The target is a thiamine pyrophosphate enzyme N-terminal TPP-binding domain-containing protein from Actinomycetes.

Target sequence: MTGPAARPGPQPDLADALAEIGFRRAYGVPDSVLAPFLHRLETRMPVHHLPREDLAVAAAAGAHLGGEDAIVFMKNAGLGNSLDAFLSLARASGIPVSTVMGMSGTAGDTLPHHTAVGERATALLDASGLGHRSITSDTTPRGLAQWLHRTRTSAESAVILVPPP

Starting minibinder: MSRRDEDDEEERAEVAKAYAKFDDEEKAAISLTIGLIFRPFRNPLPDNDEARRELRKFVKKMLKALVDDEDLREALVKMVKFVLRKLRR

Structure prediction before any mutation:
Amino acid sequence: MTGPAARPGPQPDLADALAEIGFRRAYGVPDSVLAPFLHRLETRMPVHHLPREDLAVAAAAGAHLGGEDAIVFMKNAGLGNSLDAFLSLARASGIPVSTVMGMSGTAGDTLPHHTAVGERATALLDASGLGHRSITSDTTPRGLAQWLHRTRTSAESAVILVPPP
Amino acid sequence: MSRRDEDDEEERAEVAKAYAKFDDEEKAAISLTIGLIFRPFRNPLPDNDEARRELRKFVKKMLKALVDDEDLREALVKMVKFVLRKLRR
């Protein structure tokens, strides 16, 4: 515990905001970039670890058909095995699947090959028509959670991107 | 709102009511099963309202059966946990 006025970082605040806006459970494959997010999220809702990212997308789609909002979590590489589930299962059925994605291997301006990896994940999201927004100094966790709520109201899957610390 | 829209809304409410009766472990197993078992409907009928309605009708019937049959529910949870254990790596 730090001194007075210390605030949780953006990842714990995002977990709180998602719970407050109505997400009731989570499915995914854990990722070290998301550790602060997942640590806080586990105090707010059931968090289910699955062996594959496409299974997490499927479980969230099933929860939606059951009338509950579930959040998916994965690392950027997990898009590779889950893209079919986002497009052919969720979107094709009109089911919004909201995701928090850890952007492993990405970096600011100091690691050019890490930037290229990050651009490939975002390029795949763009080409697939999957909306995405990053945690940055200009975003608020509550605003990001509200954005996910709006995309779900429009029956659209969407992804919050979490940069490495 | 059309009569078909009202019928759809009532059916979604019935599904949600049944789903809410399950505990967290049951919900995880059921939700995964719903997502995976109905995967074949995703490709031949994208954005098809008829397919979505038929899926909801089946999900409602399945959830009500799972509410009513504890043995079936426990068997489903056990099978899903077994499959997930085999896939962990």

All structures and binding outcomes here are computed predictions, and none has been measured.

Q: Binder Pro46, in helix 2, has no stable target contact. What does P46A do?

A: The modelled interaction gets stronger, making this the current lead. Ala46 only grazes target Ala92, so the benefit may come from alanine suiting a helix better than proline.

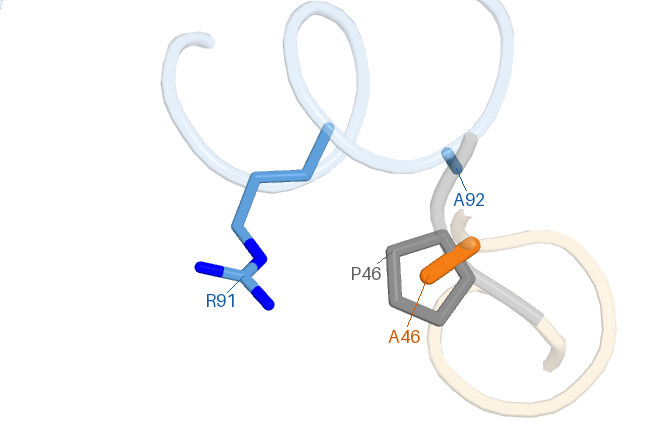
P46A beside target Arg91 and Ala92, with the old side chain gray, the new one orange and target residues blue. Each close-up shows one of several predicted models, with close polar atoms joined by dashes; the text follows the consensus of the predictions, so the two can differ.

Q: Binder Tyr19 rests against target Gly66 and Glu68, while Leu45 brushes target Ala92. How does Y19L/L45A fare?

A: The modelled interaction is far weaker, and the pair is dropped. No reliable bound arrangement emerges, so the contacts cannot reveal which edit is responsible.

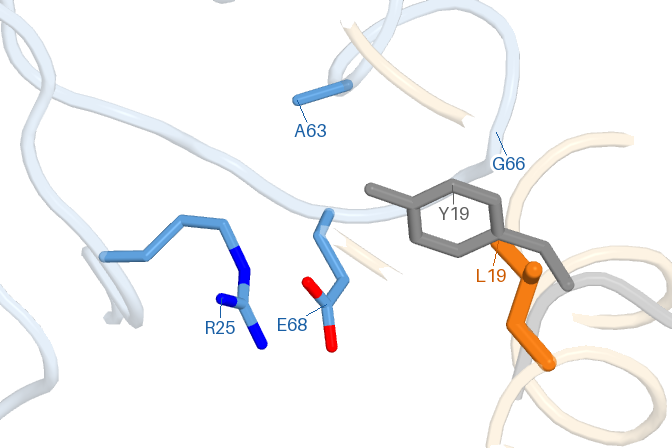
Y19L with target Arg25, Ala63, Gly66 and Glu68.

Q: Binder Ser31 sits against the target helix at Ala59, Gly62 and Ala63. What about S31D?

A: It strengthens the modelled interaction and is kept. Asp31 retains that packing, forms a salt bridge with target Arg25 and hydrogen-bonds to target Tyr27. These partners probably repay the cost of bringing a charge into the interface.

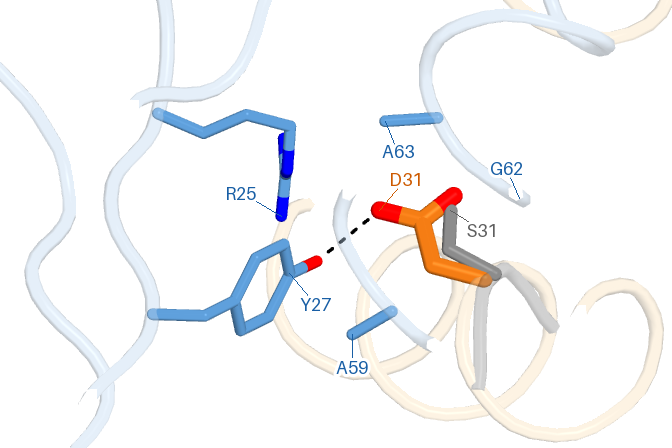
S31D with target Arg25, Tyr27, Ala59, Gly62 and Ala63.

Q: Binder Ala28 touches target Tyr27 and His48, Phe38 has no lasting contact, and Arg39 pairs with target Asp54 and Asp84. What follows from A28H/F38A/R39Y?

A: The modelled interaction weakens sharply, so the current lead stands. His28 keeps the same neighbours, Ala38 skims target Leu89, and Tyr39 trades salt bridges for hydrogen bonds and packing around target Asp84 and Ala85. Binder Leu32 and Leu36 lose target Leu55. No single edit can be blamed.

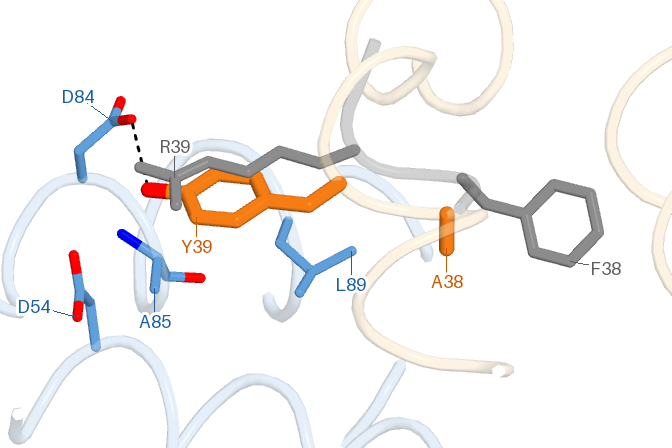
R39Y and F38A with target Asp54, Asp84, Ala85 and Leu89.

Q: Binder Ala28 lies against target Tyr27 and His48, and the binder's terminal Arg89 has no regular partner. What does A28H/R89S do?

A: This gives a weaker modelled interaction and is discarded. Both positions show unchanged contacts, leaving the loss unexplained.

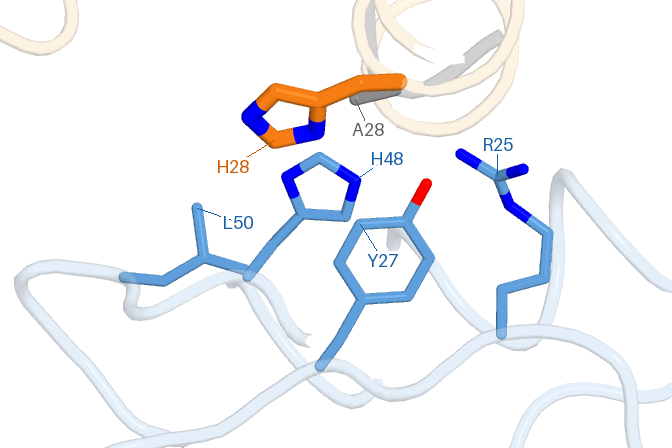
A28H with target Arg25, Tyr27, His48 and Leu50.

Q: Binder Val15 covers target Gly66, Arg39 pairs with target Asp54 and Asp84, and Arg89 is free. How about V15I/R39Y/R89S?

A: The modelled interaction grows stronger, and all three edits join the current lead. Ile15 stays on Gly66, and Ser89 remains free. Tyr39 hydrogen-bonds to target Asp84 and the Ala85 backbone, packing against both and target Leu89. A ring with a hydroxyl plausibly suits this partly greasy patch, though the credit cannot be divided.

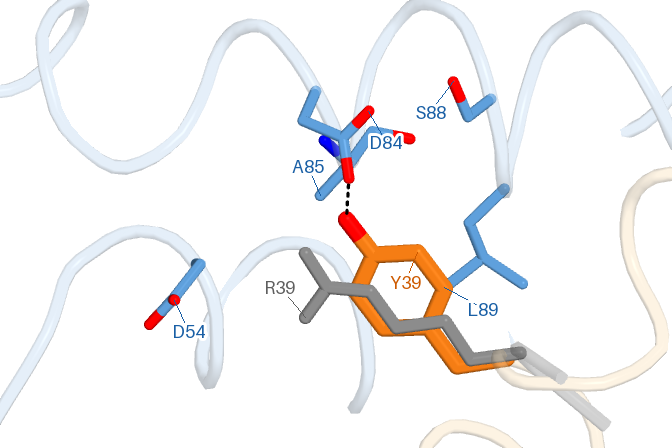
R39Y with target Asp54, Asp84, Ala85, Ser88 and Leu89.

Q: What happens with A28H alone, where binder alanine meets target Tyr27 and His48?

A: A much weaker modelled interaction results, and alanine stays. His28 has the same partners, but binder Tyr39 loses its hydrogen bond to the target Ala85 backbone. Perhaps the larger ring shifts how helix 2 sits in this design.

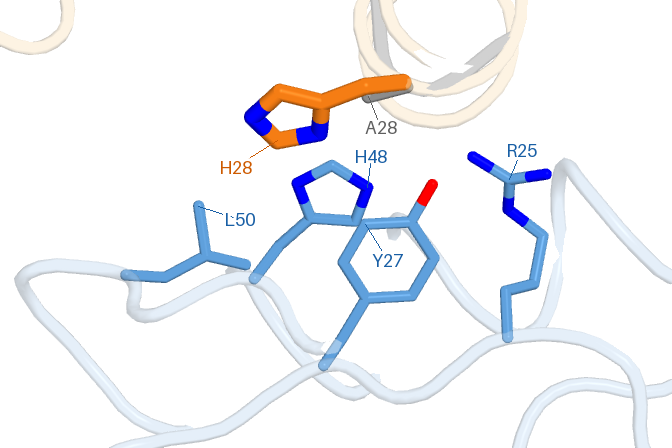
A28H near target Arg25, Tyr27, His48 and Leu50.

Q: Binder Tyr19 contacts the target loop at Gly66 and Glu68. What does Y19L do by itself?

A: It greatly weakens the modelled interaction and is set aside. Leu19 keeps Glu68 but loses Gly66. Binder Asp24 lets go of target Arg25, and Leu32 of target Leu50, although other helix 1 contacts appear. Leucine may lack the reach or polar tip this loop favors.

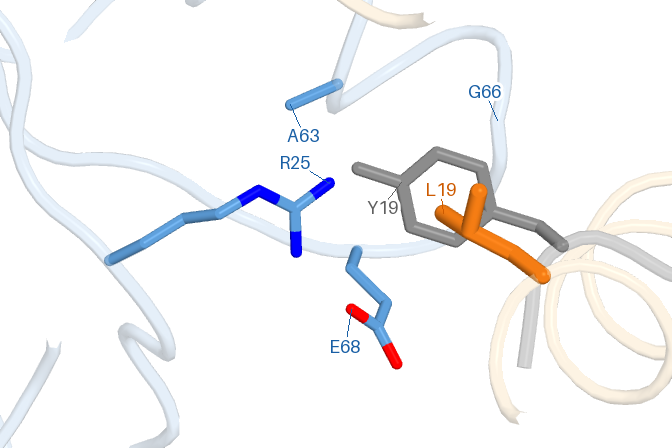
Y19L near target Arg25, Ala63, Gly66 and Glu68.

Q: Binder Asp24 has a salt bridge and backbone hydrogen bond with target Arg25, hydrogen-bonds to target His48 and touches target Pro46. What comes of D24I?

A: The modelled interaction gets weaker, so aspartate remains. Ile24 keeps only Pro46, while binder Tyr19 picks up Arg25. A hydrocarbon side chain probably fits these polar surroundings poorly.

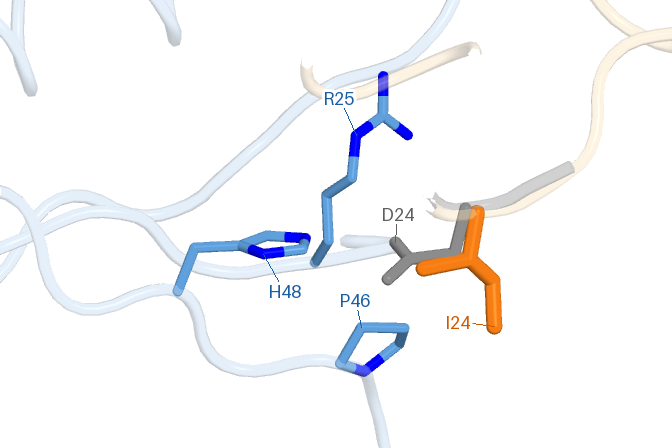
D24I with target Arg25, Pro46 and His48.

Q: Binder Leu32 packs against target Leu50, Leu55 and Ala59, and Leu45 grazes target Ala92 and Ser93. Binder Arg88 touches target Pro51 and hydrogen-bonds to the His49 backbone. How does L32W/L45R/R88Y fare?

A: The modelled interaction becomes far weaker, and nothing is kept. Trp32 retains only Leu55, and Arg45 finds no partner. Tyr88 lies against target Pro51, Arg52 and Leu55 but loses the hydrogen bond. Tryptophan may be too bulky, though any of the edits could contribute.

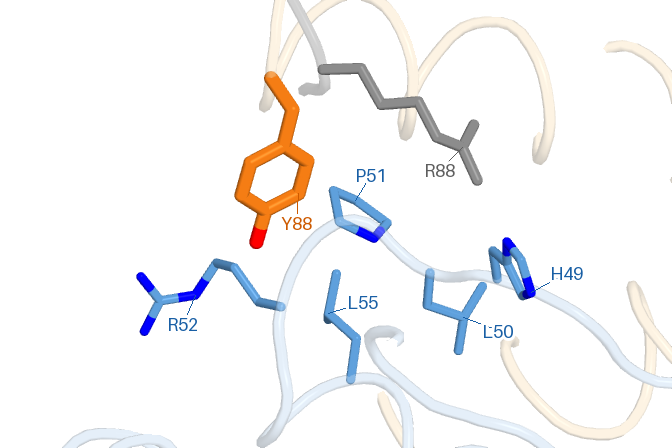
R88Y with target His49, Leu50, Pro51, Arg52 and Leu55.

Q: What does Y19Q do to the binder tyrosine resting on target Gly66 and Glu68?

A: The modelled interaction holds about level, and the current lead keeps tyrosine. Gln19 hydrogen-bonds to the Gly66 backbone and still touches Glu68, suggesting that a polar tip can substitute for the ring. Binder Asp24 again releases target Arg25, so that loss alone is unlikely to explain the leucine result.

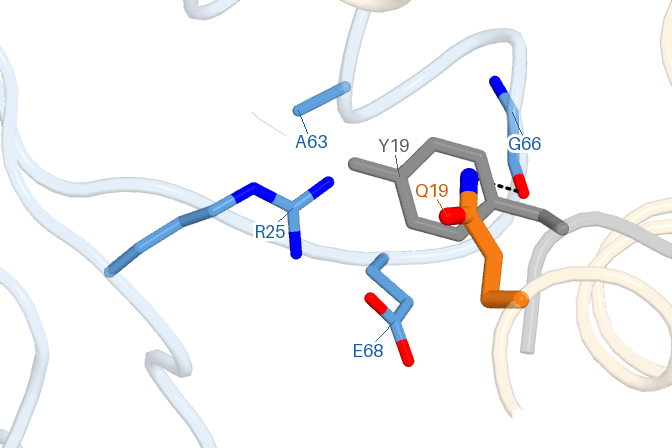
Y19Q with target Arg25, Ala63, Gly66 and Glu68.

Q: Binder Ile15 packs against target Gly66. What about its isomer, through I15L?

A: A far weaker modelled interaction rules it out. Leu15 only skims target Leu65 and Gly66. Valine and isoleucine both branch next to the backbone, which may fill the space over glycine better.

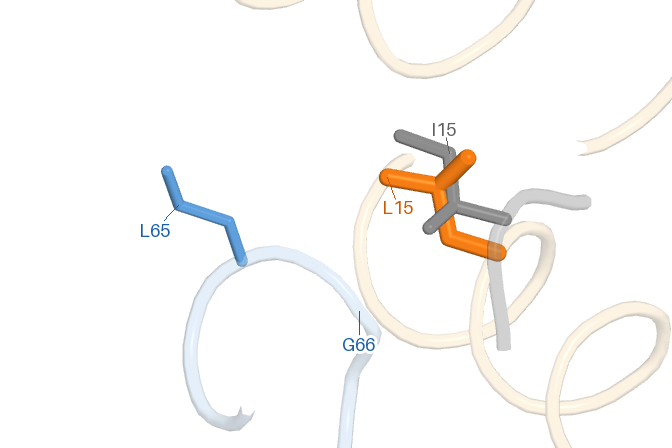
I15L with target Leu65 and Gly66.

Q: Binder Ile34 meets target Gly62 and Leu65. What does I34V change?

A: The modelled interaction is essentially unchanged, and isoleucine stays. Val34 keeps both partners, so the extra carbon appears to add little.

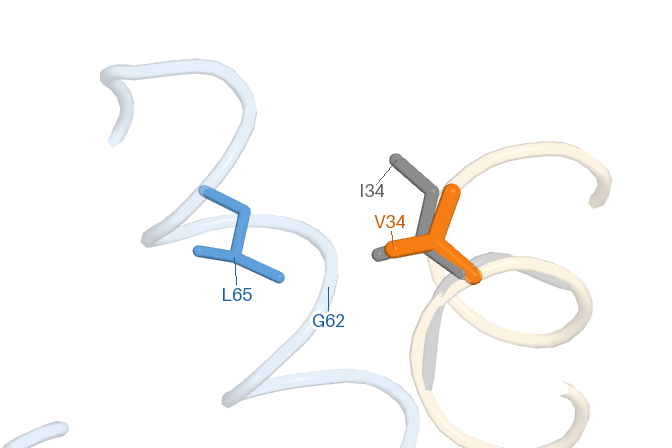
I34V with target Gly62 and Leu65.

Q: Binder Ala28 touches target Tyr27 and His48, and binder Leu55, in helix 3, touches target Leu65. How does A28H/L55F do?

A: The modelled interaction gets stronger, and both edits enter the current lead. His28 keeps its neighbours, while Phe55 only brushes Leu65. Binder Tyr39 gains target Asp54, and Tyr19 replaces Asp24 in bonding to target Arg25. Since A28H alone hurt the same design, Phe55 seems to make the difference, perhaps by repacking the binder. It is never tested separately.

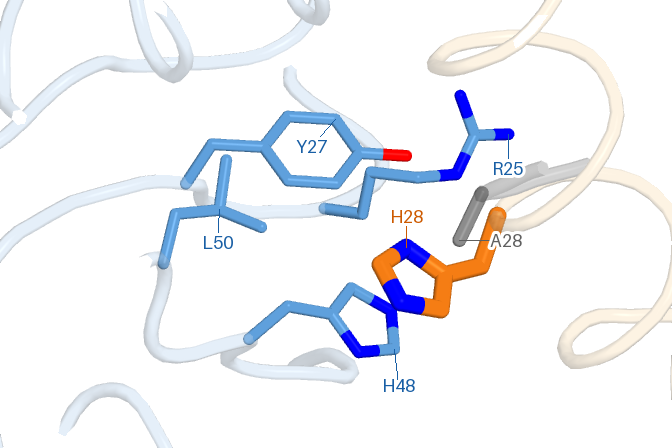
A28H beside target Arg25, Tyr27, His48 and Leu50.

Q: Binder Ile34 contacts target Gly62 and Leu65, and Phe38 now nestles among target Leu65, Leu89 and Ile95. What does I34V/F38A do?

A: It makes the modelled interaction much weaker and is dropped. Val34 holds its contacts, but Ala38 just grazes Leu89. Because I34V was neutral earlier, removing the ring from this hydrophobic patch is the likelier cause.

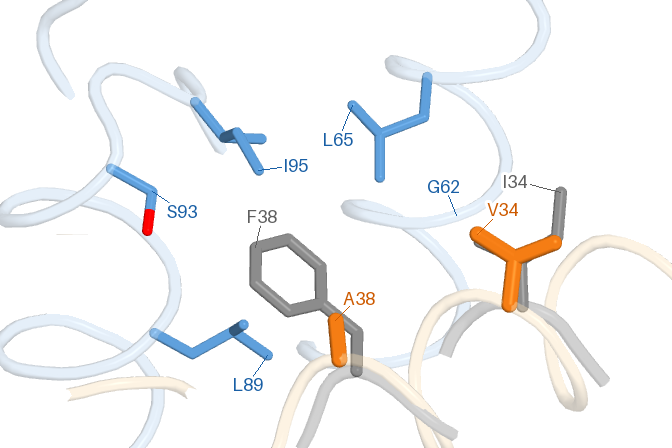
F38A and I34V with target Gly62, Leu65, Leu89, Ser93 and Ile95.

Q: Binder Pro40, in helix 2, has no persistent target contact. What follows from P40A?

A: The modelled interaction strengthens, so the edit is carried forward. Ala40 also stays off the target, but binder Phe38 gains target Ser93, Leu32 regains target Ala59, and Arg88 bonds to the target His49 backbone, while some other packing is lost. Replacing proline may let the helix settle more favorably.

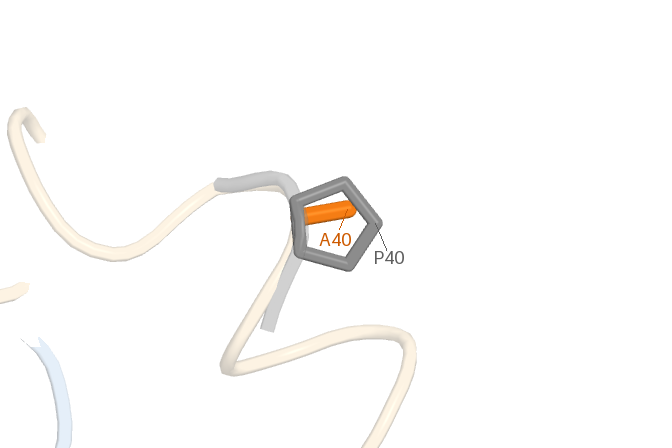
P40A, with no target residue close enough to draw.

Q: Binder Glu10, Lys61 and Asp71 all lack regular target contacts. What does E10K/K61A/D71E do?

A: The modelled interaction stays about the same, and the current lead is retained. The new side chains also miss the target, which probably explains the lack of effect.

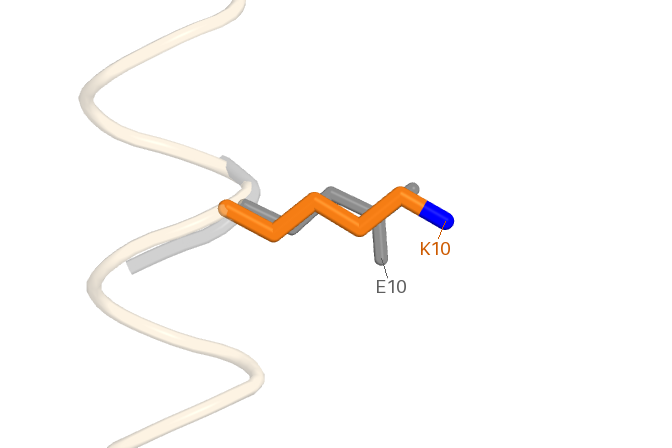
E10K, with no target residue close enough to draw.

The best design carries V15I/A28H/S31D/R39Y/P40A/P46A/L55F/R89S. Its modelled interaction is far stronger than the starting design's, and its interface is confidently predicted.

Final sequence: MSRRDEDDEEERAEIAKAYAKFDDEEKHAIDLTIGLIFYAFRNPLADNDEARREFRKFVKKMLKALVDDEDLREALVKMVKFVLRKLRS

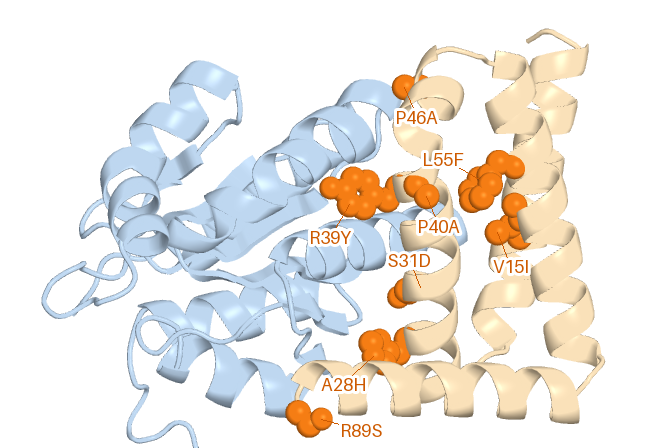
The final complex, with the target pale blue, the binder pale orange and side chains that differ from the start as orange spheres.

The predictions favor a binder whose helix 2 carries most of the interface. Its best-supported anchor is aspartate at binder position 31, facing target Arg25 and Tyr27. Edits tested in combination also point to phenylalanine at 38 among target Leu65, Leu89 and Ile95, tyrosine at 39 by target Asp84, and leucine at 32 against target Leu50 and Ala59. Isoleucine or valine serves at 34, and alanine beats proline at 40 and 46.

Around target Gly66 and Glu68, the models prefer a beta-branched side chain at binder position 15 and tyrosine or glutamine at 19. They disfavor leucine at either position, isoleucine in place of binder Asp24, and histidine at 28 unless Phe55 accompanies it.